A binder for this site on the Bacteroidota thiamine biosynthesis protein ThiS faces a mixed chemical problem: it must cover largely nonpolar strands while accommodating nearby charged side chains and a tail ending in two glycines.

Target sequence: MLITVNSNKKEIEANSCLADVINNSVITGERGFAVAVNNKVIPKTNWEQYILNENDNILIIKASQGG

Starting 94-residue minibinder: DIKVFNLRFEVKNGILRIRVYRSEDNVLLSSVVINLKDDDAVRNALKNVLRDVLGIKDEEYIDSQVQLILLAILFLAEDFGDGHFTFEKEIKAQ

Modelled complex:
Amino acid sequence: MLITVNSNKKEIEANSCLADVINNSVITGERGFAVAVNNKVIPKTNWEQYILNENDNILIIKASQGG
Amino acid sequence: DIKVFNLRFEVKNGILRIRVYRSEDNVLLSSVVINLKDDDAVRNALKNVLRDVLGIKDEEYIDSQVQLILLAILFLAEDFGDGHFTFEKEIKAQ
């Protein structure tokens, strides 16, 4: 099925969860990220249970320490 | 006609700084400083940036983006113990 991650289209297996997509997109650790699906921020505790649908738009916001 | 903007958010000691850049050439269009403790002031400042600086007319979209930004700040703050972090968000406007 096709989804969008930060404006890039990505093909994933059906019934994939949000955590699987984030883990493939994050280089080191899971700290310093906020994730939204279709403009709704999903708490980190829900990433493993959030099942993605066709054409979901995922926004990964990476924060940096400091200015 | 779609315009693309990059908003840079810096949070330090409960103060939010917003810098707005035109993505095409990275020209700084606006810089705003807001105290995060004043919820109404923060929401209004974010709305005014989206409406007046970016020129967005869709009030439902503006409200959704304000909520998204505030929740992102809230969850990101949990990851930075000294309360000092930055993030960017791209926004498309008509």

All structures and binding outcomes described here were predicted, with no affinity measurements behind them. A script chose the substitutions, and each design was built from and compared with the current lead. Residues belong to the binder unless identified as the target's.

## Design 1

F80->Y and D82->T altered a loop where F80 lay against target G32, A63, S64 and Q65, and D82 hydrogen-bonded to target Q65. The design greatly underperformed in silico. No reliable binding geometry emerged, leaving the cause unresolved.

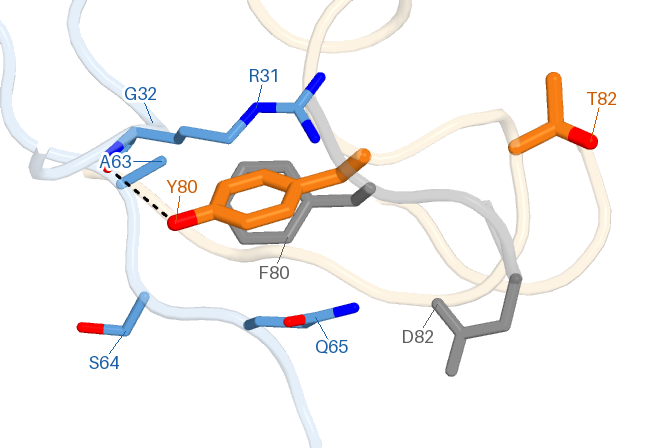
F80->Y and D82->T (old side chains gray, new orange) are shown with target R31, G32, A63, S64 and Q65 (blue). Dashes in these pictures mark polar contacts in a single prediction; a bond that most other predictions lack is treated as absent in the text.

## Design 2

F80->Q replaced the same loop ring, while F85->H replaced a strand 4 ring touching target A63. Predicted binding fell sharply. The complex could not be modelled with confidence, though making both positions more polar may have weakened nonpolar packing.

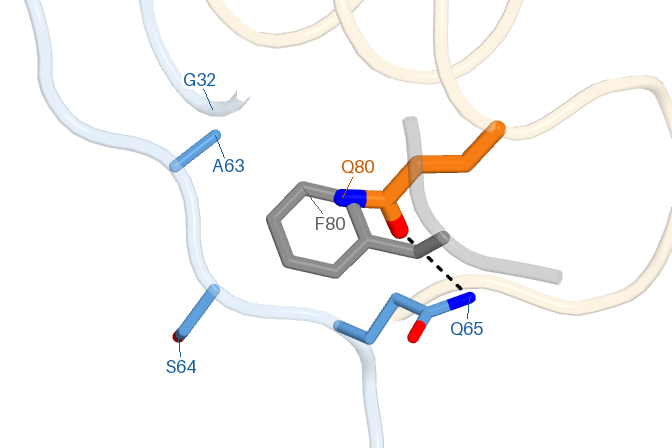
F80->Q is shown with target G32, A63, S64 and Q65.

## Design 3

S64->T and A72->I lay in helix 2, where binder S64 had no persistent contact and A72 only grazed target A34, V41 and I61. The modelled interface improved, making this the current lead. T64 reached target N39, and I72 settled against target A34 and I61. The larger, branched side chains probably filled space together, outweighing lost hydrogen bonds to target Q65 and G66.

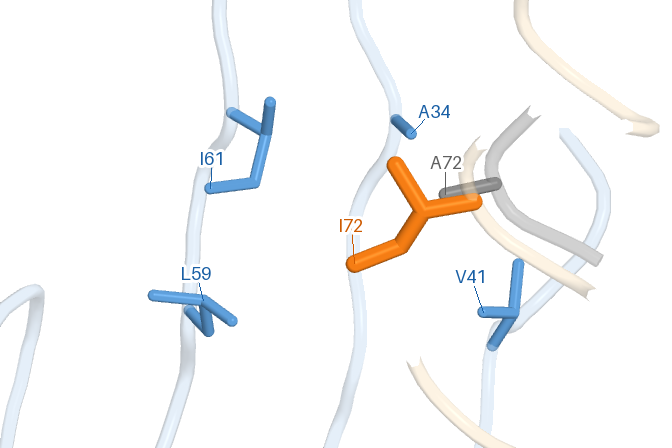
A72->I is shown with target A34, V41, L59 and I61.

## Design 4

L28->F in strand 3 and G81->K in the loop changed residues without steady target contacts. The design outperformed the current lead in silico and replaced it. Neither new residue engaged the target, but D82 and H84 regained hydrogen bonds to target Q65, suggesting an indirect effect on the binder's conformation.

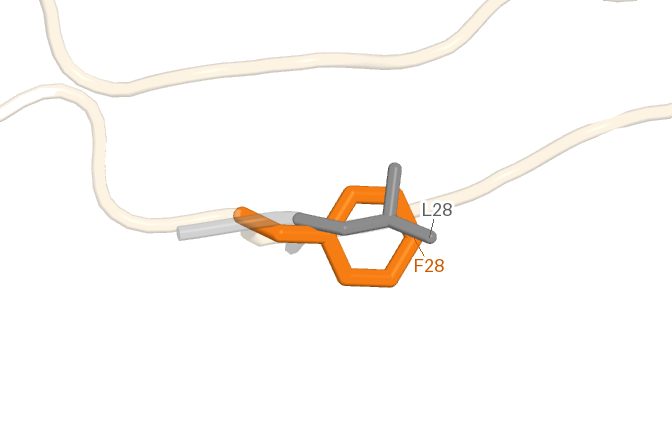
L28->F is shown, with no target residue near enough to draw.

## Design 5

F80->L shrank the loop residue covering target G32 and A63 through Q65, and F85->W enlarged one now only brushing target A63, S64 and G66. Together they were predicted to diminish binding. W85 met target A63 and Q65, while L80 gained target R31 but lost target A63 and S64. Extra bulk on the strand apparently could not replace the loop's ring.

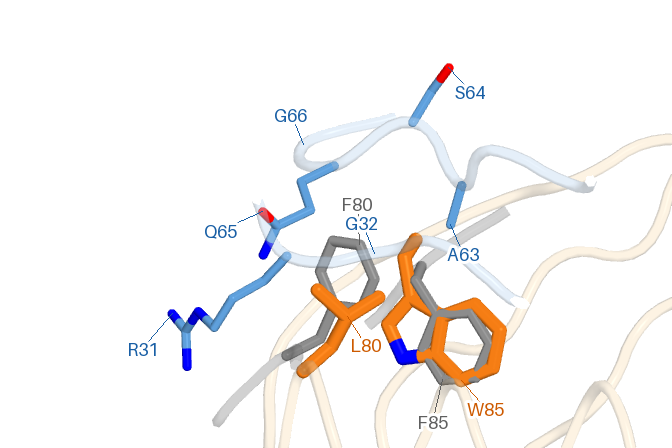
F80->L and F85->W are shown with target R31, G32 and A63 through G66.

## Design 6

L76->F changed a helix residue seated on target G32, F33, A34 and A63; E90->H changed one skimming target S7. The modelled interface deteriorated markedly. F76 added target I61, H90 had no lasting contact, and D79 stopped packing against target G32. The ring may have crowded its neighbors, although its effect was not isolated.

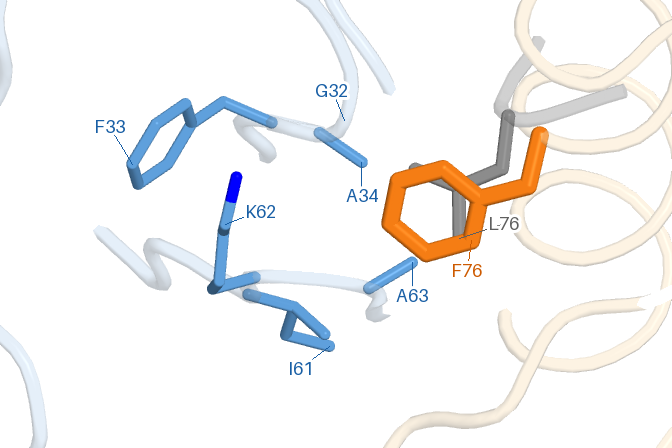
L76->F is shown with target G32 through A34 and I61 through A63.

## Design 7

L71->I was paired with D79->E. L71 touched target V41, while D79 packed and hydrogen-bonded at target R31 and G32 and formed a salt bridge with target K44. The pair underperformed in silico. I71 retained its contact, and E79 kept the polar interactions but lost the packing, suggesting that the longer acid fitted less snugly.

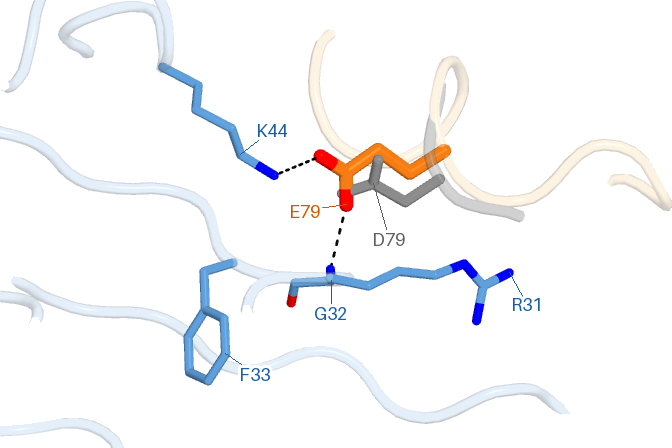
D79->E is shown with target R31, G32, F33 and K44.

## Design 8

F75->Y added a hydroxyl to the ring on target V41 and P43, and F85->D replaced a ring loosely adjoining the target's tail. A large loss of binding was predicted. Y75 kept its partners and D85 hydrogen-bonded to the backbone of target S64 and G66, but D79 lost its salt bridge to target K44. The added polarity may have shifted the interface unfavorably.

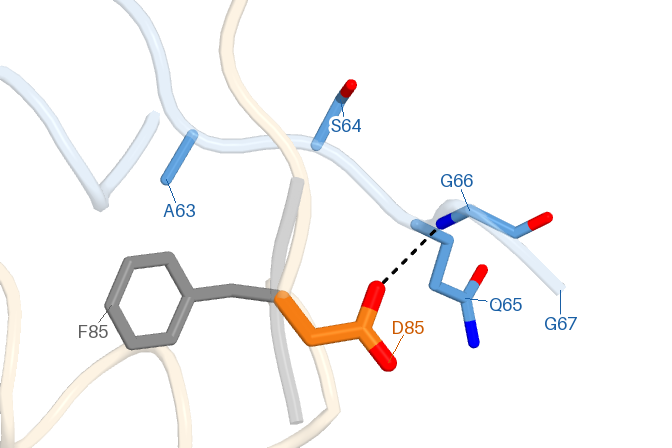
F85->D is shown with target A63 through G67.

## Design 9

H84->Q and F85->N altered strand 4, where H84 hydrogen-bonded to target Q65 and G66 and F85 lightly touched the tail. This design fell far below the current lead in silico. Its placement on the target was too uncertain for contacts to explain why.

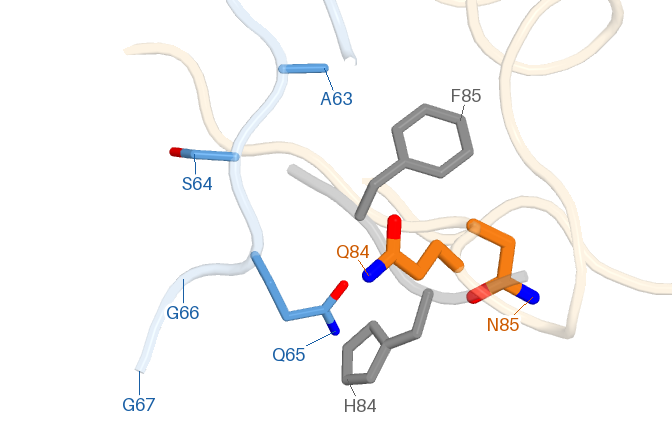
H84->Q and F85->N are shown with target A63 through G67.

## Design 10

H84->Q and F85->S revisited the same residues along the target's tail. Predicted binding again dropped steeply, with no dependable arrangement of the complex. Since F85 made little target contact, its ring might instead have supported the binder's fold, although the shared H84->Q could also have contributed.

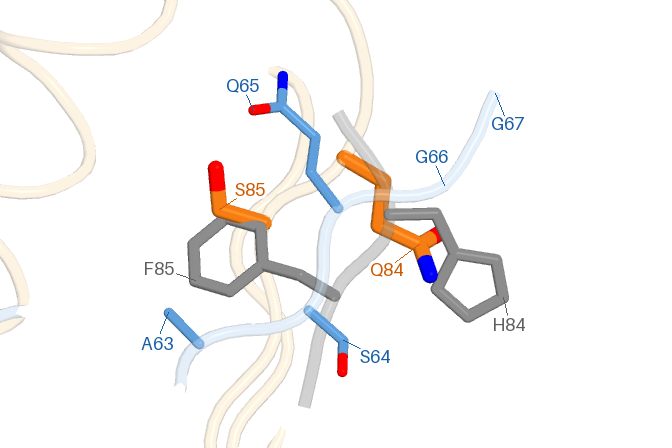
H84->Q and F85->S are shown with target A63 through G67.

## Design 11

L76->F and F80->L exchanged side chains between positions that both touched target G32 and A63. The modelled interface deteriorated. F76 again reached target I61, L80 lost target A63 and S64, and D79 no longer packed against target G32. The ring's location seemed to matter, since overall composition was unchanged.

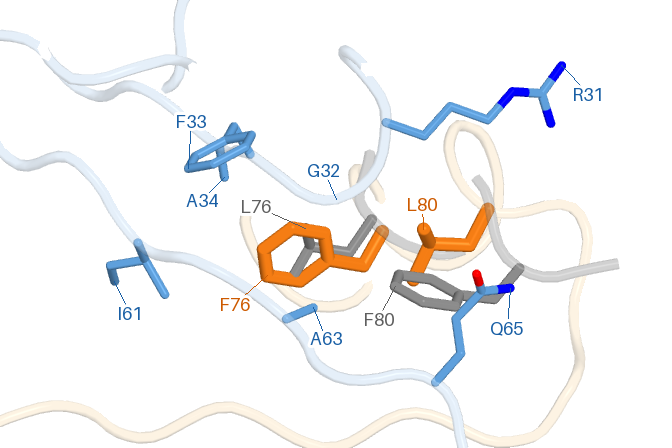
L76->F and F80->L are shown with target R31 through A34, I61, A63 and Q65.

## Design 12

I72->S shortened the side chain resting on target A34 and I61, and H84->Q changed the residue bonded to target Q65 and G66. The design underperformed heavily in silico. Q84 preserved the histidine's contacts, whereas S72 scarcely reached the target and L68 lost target N39. Poorer helix packing was therefore the likelier cause.

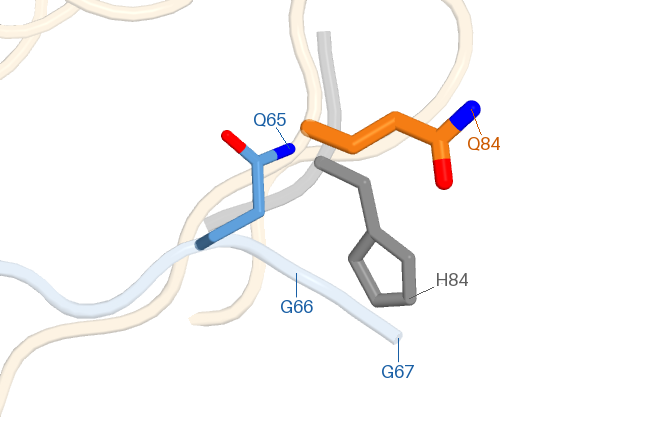
H84->Q is shown with target Q65, G66 and G67.

## Design 13

L71->I, at the contact with target V41, accompanied D82->T, at a hydrogen bond to target Q65. Binding was predicted to diminish. I71 held its contact, but T82 and H84 both lacked the former hydrogen bonds to target Q65. Threonine was plausibly a poorer acceptor for that amide than aspartate.

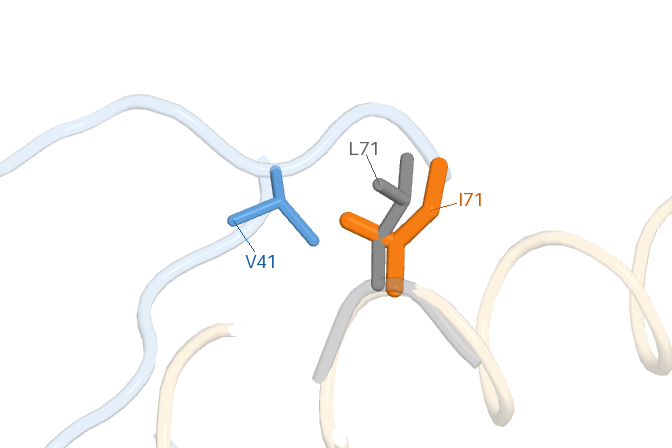
L71->I is shown with target V41.

## Design 14

T64->N and L68->I changed helix residues that both leaned on target N39. The modelled interface deteriorated substantially. I68 still met target N39, while N64 only grazed it. Altered branching may have loosened this patch, but the small contact change did not fully explain the loss.

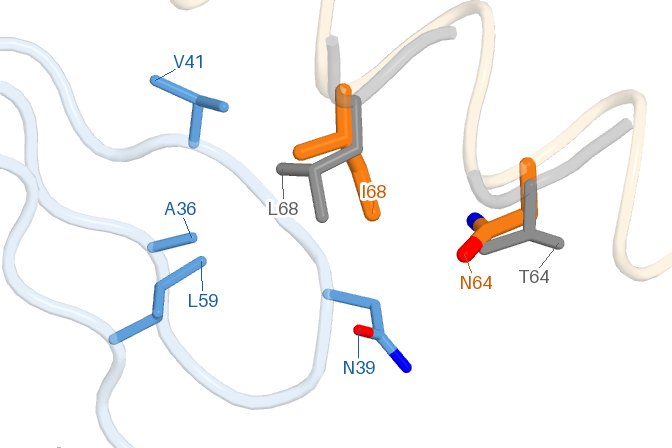
L68->I and T64->N are shown with target A36, N39, V41 and L59.

## Design 15

L76->A trimmed the leucine on target G32 through A34 and A63, and D79->E lengthened the acid paired with target K44. The combination was predicted to diminish binding severely. A76 barely reached target A63, E79 switched its salt bridge to target R31, and F75 left target V41 for the leucine's former patch. A packing void probably encouraged this rearrangement.

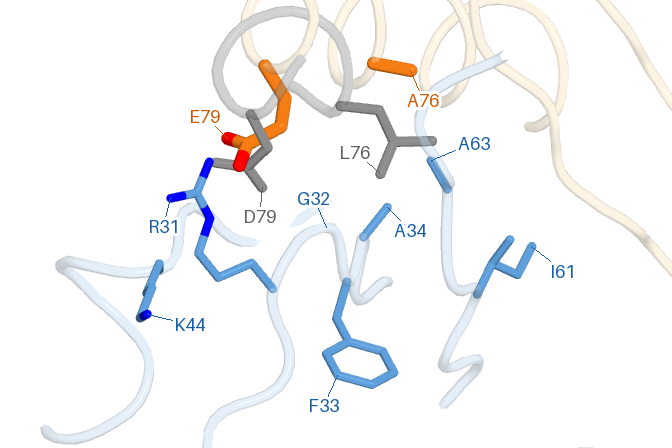
D79->E and L76->A are shown with target R31 through A34, K44, I61 and A63.

## Design 16

L71->I, beside target V41, was combined with E88->L, where the strand 4 glutamate had grazed target I61. The pair was predicted to boost binding and became the current lead. Both positions kept their contacts, while E10 and H84 gained packing against target G67 and T86 regained a backbone hydrogen bond to target G66. Because L71->I had also appeared in underperforming designs, L88 may have helped by steadying the strand, though neither substitution was tested alone.

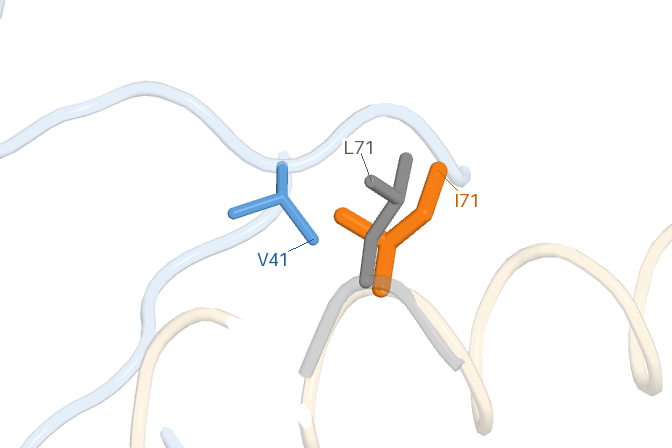
L71->I is shown with target V41.

## The final design and the target's preferences

Design 16 was the best overall and far outperformed the start in silico, carrying L28->F, S64->T, L71->I, A72->I, G81->K and E88->L.

Final sequence: DIKVFNLRFEVKNGILRIRVYRSEDNVFLSSVVINLKDDDAVRNALKNVLRDVLGIKDEEYIDTQVQLILIIILFLAEDFKDGHFTFLKEIKAQ

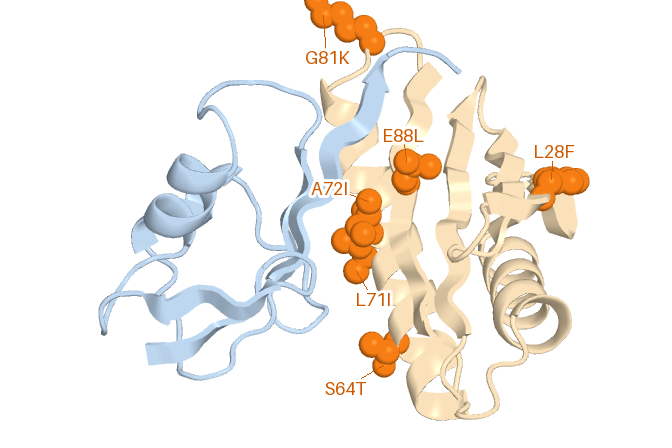
The final complex is shown with the target pale blue, the binder pale orange and substituted side chains as orange spheres.

The predictions favor a helix with closely fitted, mostly nonpolar side chains: T64 and L68 against target N39, an aliphatic residue at 71 on target V41, I72 on target I61, F75 over target V41 and P43, and L76 on the patch around target A34. Beside these, they favor the short acid D79 paired with target K44, the F80 ring spanning target G32 and A63 through Q65, and D82 bonding to target Q65. Strand 4 holds the target's tail through backbone hydrogen bonds from H84 and T86, while F87 covers target I61 and A63.

The predictions disfavor resizing L76, lengthening D79, replacing F80 or D82, and placing polar residues at 72 or 85. Because substitutions were always made in pairs, each of these single-position preferences remains an inference.